An isoleucine, with two glutamates before it and a glutamine after, stands out on a short strand near the C-terminus of this target, the large ribosomal subunit protein eL30 from an unclassified Candidatus Bathyarchaeota archaeon.

Target sequence: MDVDKAIATAVRTGKVMFGSNSALQSARTGRAKMIIVASNCPERIRKDIEYYCKLSKVPLLVYKGSSVDLAAVCGKPFLVAALTIRDPGDSDILKLAENNAEEIQGGAS

The binder was a 115-residue nanobody, numbered sequentially along its chain rather than by an antibody scheme.

Starting sequence: EVQLVESGGGLVQTGDSLRLSCAASGSFGVFLQQAWFRQAPGKQRELVARVYLSGTLKYADFAKVRFTISRDTAKQTVYLQMSSLRPEDTAVYYCAVKQGTTNYWGQGTQVTVSS

Here is the predicted structure of the unmutated complex.
């Protein structure tokens, strides 16, 4: 999967919010399909987002590029340390979350 | 904590159709997988069908033609439409979902197909 293209498609065709504050709030409430953070997102902010995503079961992706690279992919004139996908639109971006999960097995417990 | 309640099971005749429903409650966030499994007496619980977060579907071979999994994400509900039922489809049908790394299971609903 071309991650950059998938993010760009979600921004173009879906519902996406930008910024670490909106990502943190979305992680706390669980009202997101996925949250994406840049590799250089400040550690304290990233750890808070990770903590809340784990609690609220929101998939989290660490983008390999910096906030400058992520801004370029999103087509934005400001730095993007984090973004929130509310609706992926035409994007396949949510497949990244499913590819990392173990399949449910039929055995008990 | 997610709680799952299956419904729609019962006693039917060979050739009949049934629609099973699985409603989730107590859930925040998304399900990475939603699935139906079944367990016949004396047998292991086996996959019937699953749907991934992306909408991708996977069916067991016995289910590919006669069964359809679908979902209503707004209602947090997953369905199994079963057609052309046979006596060998007799089993307890279980709903399962994955949220985060945790799997949740329903109590099951009995489907009995008489000849």
């Amino acid at each position: 999967m071309d991650v950059d293209k998938a993010i760009a498609t979600a921004v173009r065709t879906g519902k996406v919010m930008f910024g670490s504050n909106s990502a943190l709030q979305s992680a706390r409430t669980g009202r997101a399909k996925m949250i994406i953070v840049a590799s250089n997102c400040p550690e304290r902010i990233r750890k808070d987002i990770e903590y809340y995503c784990k609690l609220s079961k929101v998939p989290l992706l660490v983008y390999k590029g910096s906030s400058v690279d992520l801004a370029a992919v999103c087509g934005k004139p400001f730095l993007v340390a984090a973004l929130t996908i509310r609706d992926p639109g035409d994007s396949d971006i949510l497949k990244l979350a499913e590819n990392n999960a173990e399949e449910i097995q039929g055995g008990a417990s | 904590e997610v709680q799952l309640v299956e419904s729609g099971g019962g006693l039917v005749q060979t050739g009949d159709s049934l629609r099973l429903s699985c409603a989730a409650s107590g859930s925040f966030g998304v399900f990475l997988q939603q699935a139906w499994f079944r367990q016949a007496p004396g047998k292991q619980r086996e996959l019937v069908a699953r749907v991934y977060l992306s909408g991708t579907l996977k069916y067991a071979d016995f289910a590919k033609v006669r069964f359809t999994i679908s979902r209503d994400t707004a209602k947090q509900t997953v369905y199994l439409q079963m057609s052309s039922l046979r006596p060998e489809d007799t089993a307890v049908y279980y709903c399962a979902v994955k949220q985060g790394t945790t799997n949740y299971w329903g109590q099951g609903t009995q489907v009995t197909v008489s000849s």

Every structure and binding change here was computed, and none was measured. Each mutant was compared with the parent, meaning the best design at that point. The starting design had no reliable pose on the target.

As long as Q33K was included in CDR1, the binder was predicted to underperform the parent. Neither version docked convincingly, so contacts could not explain the drop.

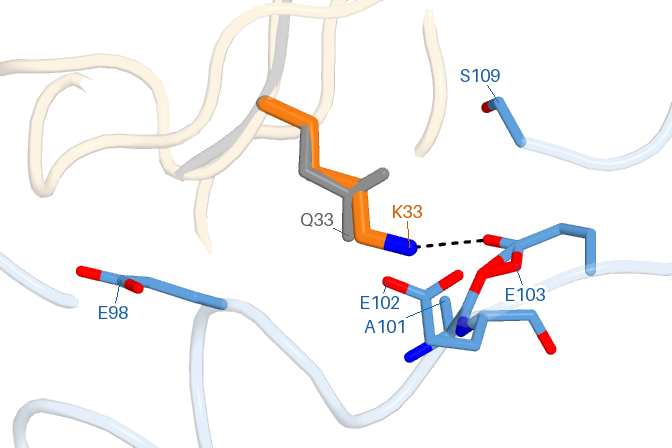
Q33K near target E102 and E103, with the old binder overlaid on the new pose, the old side chain gray, the new one orange and target residues blue. Each close-up shows one of several predicted models, with close polar atoms joined by dashes; the text counts only contacts that most of the models share.

Introducing G29R+Y52L+S54Y+K98G gave a predicted decline in binding. These mutations spanned all three CDRs, and with the pose still uncertain, none could be singled out.

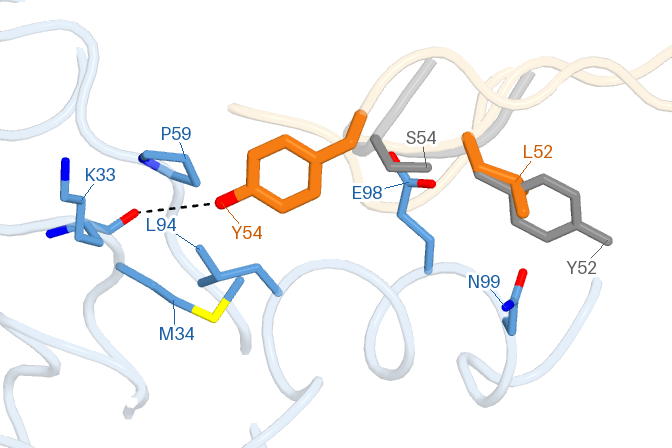
S54Y and Y52L near target L94 and E98, with the old binder overlaid on the new pose.

Carrying F28Y in CDR1, the binder was greatly improved in predicted binding and became the parent. One added hydroxyl came with the first credible pose. Yet the tyrosine only grazed target S56, too little contact to explain so large a gain.

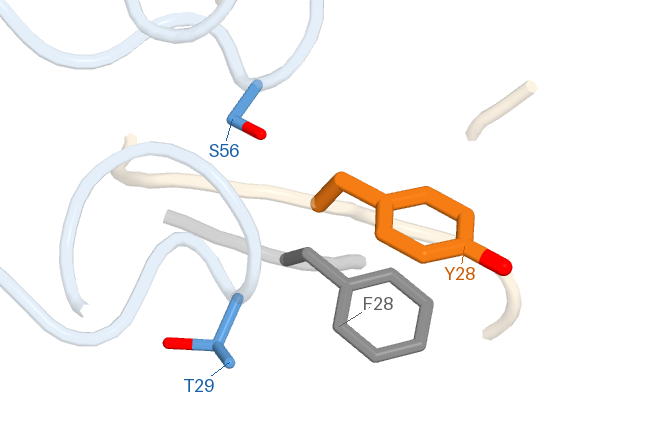
F28Y with target T29 and S56.

Next came V30P+Y52M+L53I+S54G. Predicted call: enhanced binding, so all four were kept. In CDR1, proline rested against target K33 and P59 as valine had. In CDR2, M52 stayed against target E98 but gave up the tyrosine's packing and hydrogen bond with target E103, while residue 53 moved from target L94 to A97 and E98.

Binder G54 replaced the serine's hydrogen bond to target E98 with a backbone one. Binder G55 and T56 also began bonding to that glutamate, although binder K98 lost a bond to the target E102 backbone. A loop cupping the carboxylate with backbone NH groups plausibly helped, but this mutant could not divide the credit.

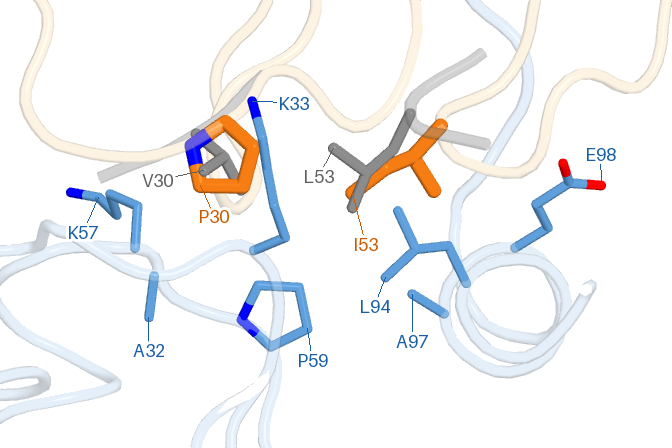
V30P and L53I with target K33, P59, L94, A97 and E98.

Predicted binding strength for I53K was far lower than for the parent. The isoleucine had nestled against target A97 and E98, whereas lysine left no dependable pose. A long, charged side chain probably suited that largely nonpolar helix contact poorly.

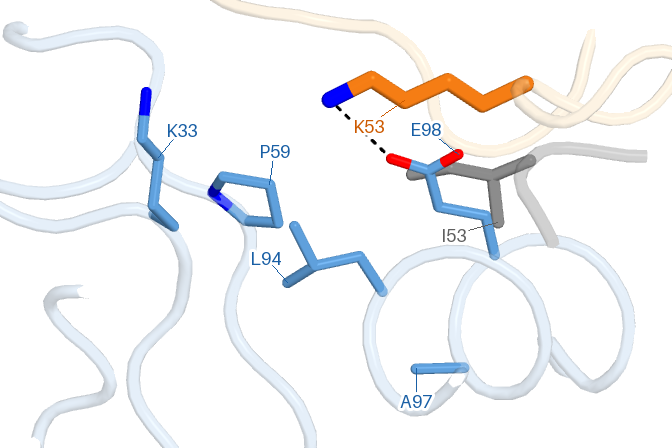
I53K with target L94, A97 and E98.

With Q33K+K58H+K98N+N103M included, the binder was expected to fall far short of the parent. All four original residues had gripped the target's C-terminal strand. Binder Q33 hydrogen-bonded to the backbone of target E102 and I104, binder K58 formed a salt bridge with target E103, and binder K98 and N103 lay against target I104. The mutant had no convincing pose, and any of the four could have been responsible.

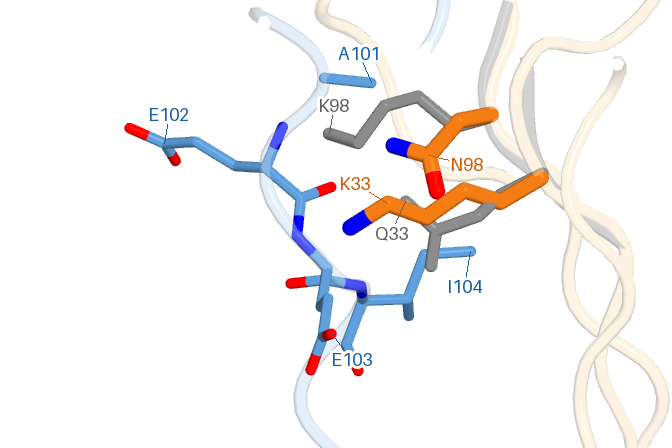
Q33K and K98N near target E102, E103 and I104, with the mutant overlaid on the parent's pose.

Introducing I53L brought a steep decline in modelled binding. The contacts with target A97 and E98 gave way to an uncertain pose. Leucine is just as greasy as isoleucine but branches one carbon farther out, which suggested that shape mattered here.

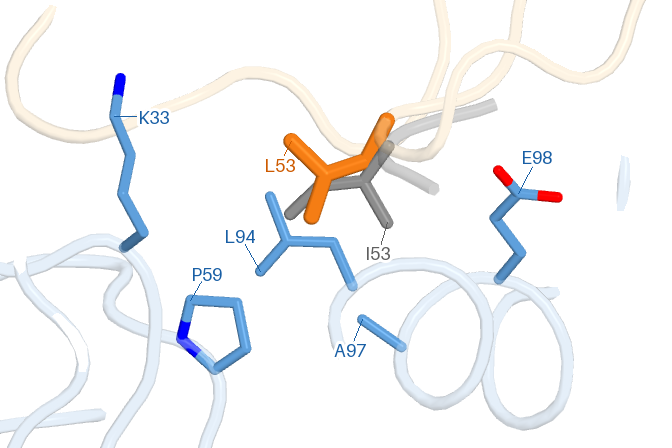
I53L with target L94, A97 and E98.

Carrying F31L in CDR1, the binder was improved in predicted binding, and this became the parent. Neither side chain touched the target consistently. Binder P30 gained contact with target V58, while binder T56 lost a hydrogen bond to target K95. Any benefit was presumably indirect, perhaps through how the loop sat.

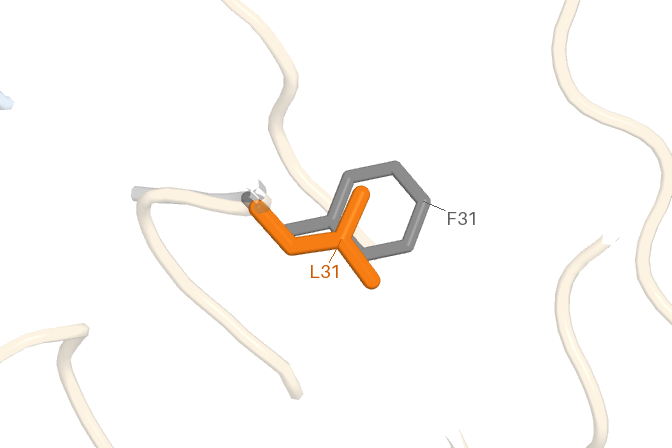
F31L, with no target residue close enough to be drawn.

Then came R50M+G55R+T56S, all in CDR2. Predicted call: stronger binding, and the set was carried forward. M50 still leaned on target E103, joined by binder M52, but the arginine's salt bridge there and its hydrogen bond to the target I104 backbone were gone. Binder R55 kept the backbone bond to target E98 and added one to the backbone of target G89. Binder S56 retained both of threonine's bonds to E98, and binder K98 shifted its packing from target E102 to A101. The new reach to G89 may have contributed, though the three mutations were tested together.

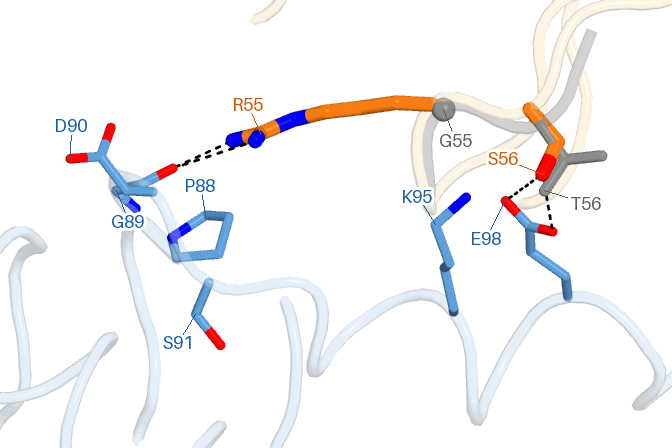
G55R and T56S with target G89, D90, K95 and E98.

Computed binding strength for M50V was about level with the parent, which stayed in place. The shorter valine no longer reached target E103, while framework R45 picked up a contact with target S109. Methionine's packing there was apparently dispensable.

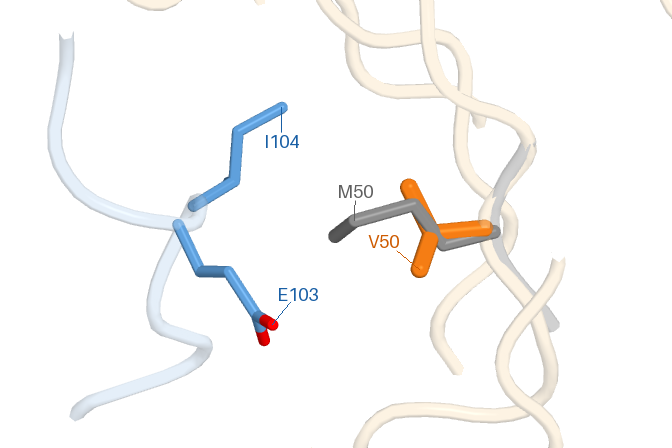
M50V with target E103 and I104.

As long as R55E was included, the binder was predicted to trail the parent. Glutamate lost the bond to target G89 and only brushed target E98. Binder M52 and K98 also slipped off target E103 and A101, respectively, though binder K58 gained packing on E103. A carboxylate cannot donate a hydrogen bond to a backbone carbonyl, and nearby target D90 and E98 may have repelled it.

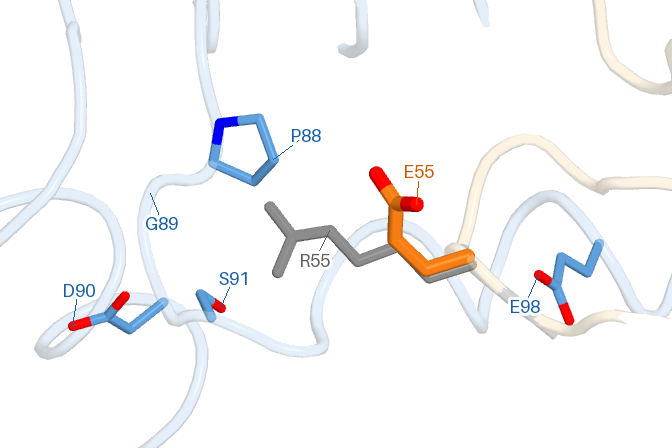
R55E with target G89, D90 and E98.

Introducing Y28F+P30V+I53L+G54N caused a large drop in predicted binding. No trustworthy pose remained to support binder P30's contacts with target K33, K57 and V58, binder I53's with the helix, or binder G54's bond to target E98. Both F28 and L53 had fared worse in single comparisons, so there were several suspects.

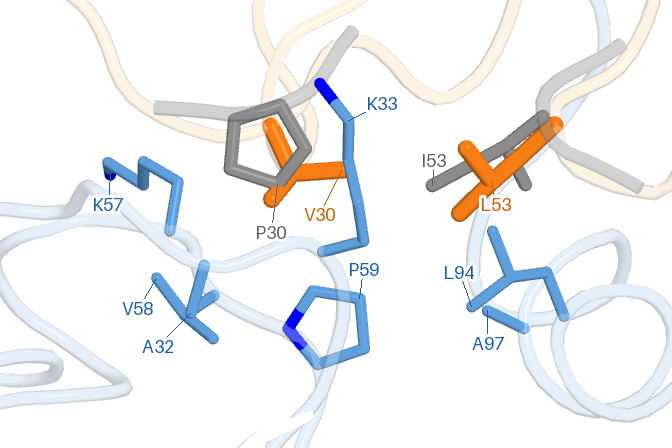
P30V and I53L near target K33, V58, L94 and A97, with the mutant overlaid on the parent's pose.

Carrying G29Q+I53L+S56T+N103A, the binder was badly impaired in modelled binding and could not be placed reliably. In the parent, binder G29 had skimmed target G30 and S56, binder S56 had bonded to target E98, and binder N103 had touched target I104. Threonine had made the same E98 bonds earlier, making it a less likely culprit than the leucine, but nothing was isolated.

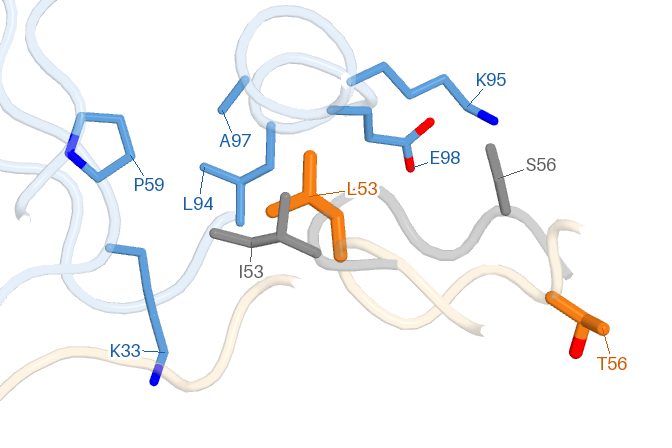
I53L and S56T near target L94, A97 and E98, with the mutant overlaid on the parent's pose.

I53L was tried alone again, now on the newer parent. Predicted call: reduced binding. This time the pose survived. Isoleucine had touched target L94, A97 and E98, whereas leucine reached only L94, and binder K98 lost contact with target A101. That supported the inference that isoleucine's shape fitted this helix better.

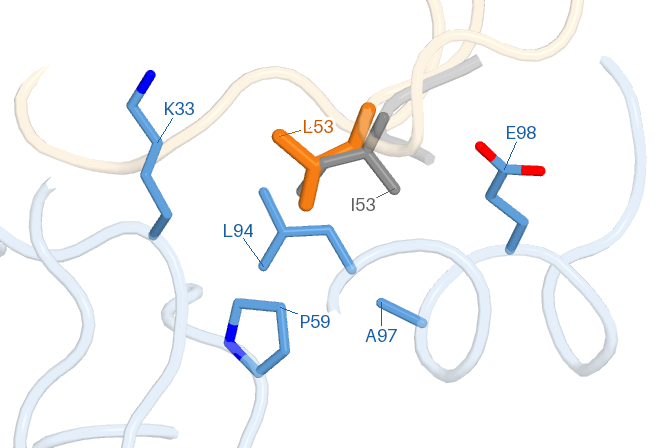
I53L on the newer parent, with target L94, A97 and E98.

Predicted binding strength for R55Y was far below the parent's. Tyrosine kept the backbone bond to target E98 and lay against target P88, but the G89 bond vanished, as did binder K98's contact with target A101. Together with the glutamate result, this suggested that arginine's long, positive hydrogen-bond donor suited the spot. The contacts did not explain why tyrosine cost so much.

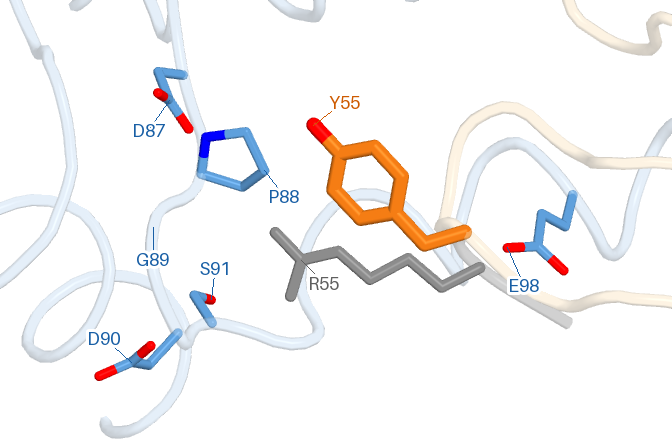
R55Y with target P88, G89, D90 and E98.

With Y28F+M50W+R55S+G100L included, the binder was expected to do far worse than the parent. The pose shifted: binder W50 moved from target E103 to A101, and L100 in CDR3 met target V3 and K64, where glycine had grazed target K57 and A101. Binder F28 and S55 made only glancing contacts. Binder Q33 lost its bond to target E102, and binder S56 its backbone bond to target E98. Added bulk may have displaced the binder, though losing Y28 or R55 could also have mattered.

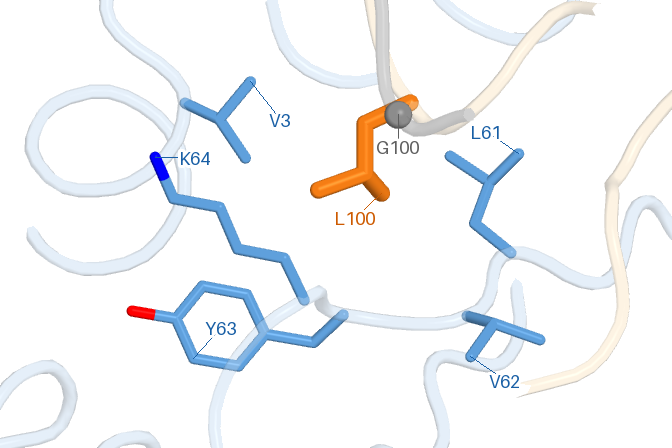
G100L near target V3 and K64, with the old binder overlaid on the new pose.

Introducing K98A in CDR3 produced a sharp fall in predicted binding, with no credible pose. The lysine had lain across target A101 and I104 while hydrogen-bonding to the target E102 backbone. Alanine presumably lacked both the reach and the amine for that job.

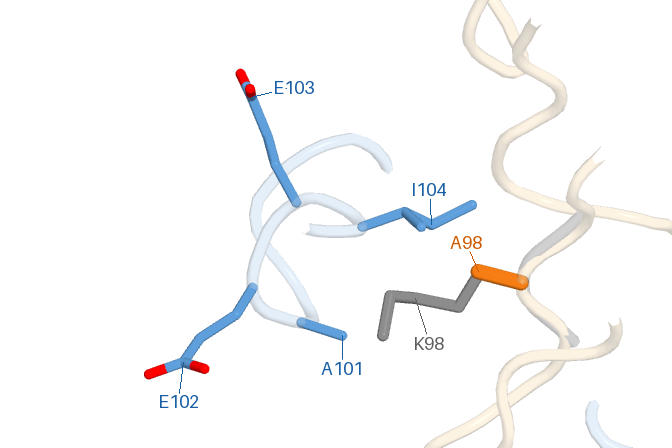
K98A near target A101, E102 and I104, with the mutant overlaid on the parent's pose.

The best design overall carried F28Y+V30P+F31L+R50M+Y52M+L53I+S54G+G55R+T56S. It had a confidently modelled interface and was predicted to bind far better than the start.

Final sequence: EVQLVESGGGLVQTGDSLRLSCAASGSYGPLLQQAWFRQAPGKQRELVAMVMIGRSLKYADFAKVRFTISRDTAKQTVYLQMSSLRPEDTAVYYCAVKQGTTNYWGQGTQVTVSS

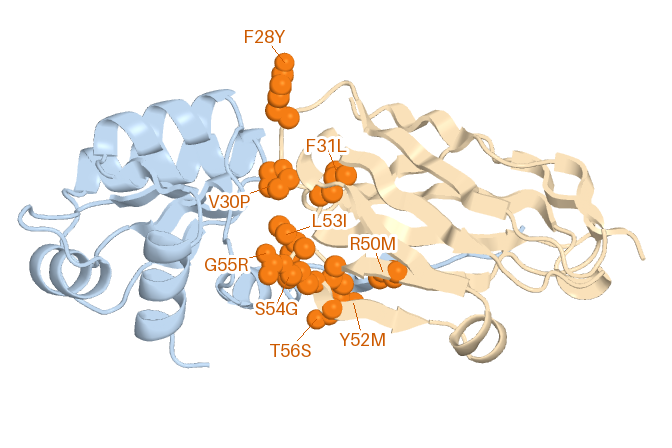
The final complex, with the target pale blue, the binder pale orange and side chains that differ from the start as orange spheres.

The predictions favored a binder holding two neighboring parts of this target. On the helix, they favored isoleucine at binder position 53 against target L94, A97 and E98, with the backbone of binder residues 54 to 56 and a hydroxyl at 56 bonding to E98. Arginine at 55 extended that hold to target G89.

On the strand, target I104 was surrounded by binder Q33, F37, A96, K98, N103 and W105. Binder Q33 and K98 supplied hydrogen bonds to the strand's backbone, and binder K58 paired with target E103, although only K98 was tested alone in a docked parent. In CDR1, P30 packed against the target, while tyrosine at 28 and leucine at 31 were favored despite little direct contact.

Binder position 50 accepted methionine or valine. The predictions argued against lysine or leucine at 53, glutamate or tyrosine at 55, and trimming the binder's K98 to alanine.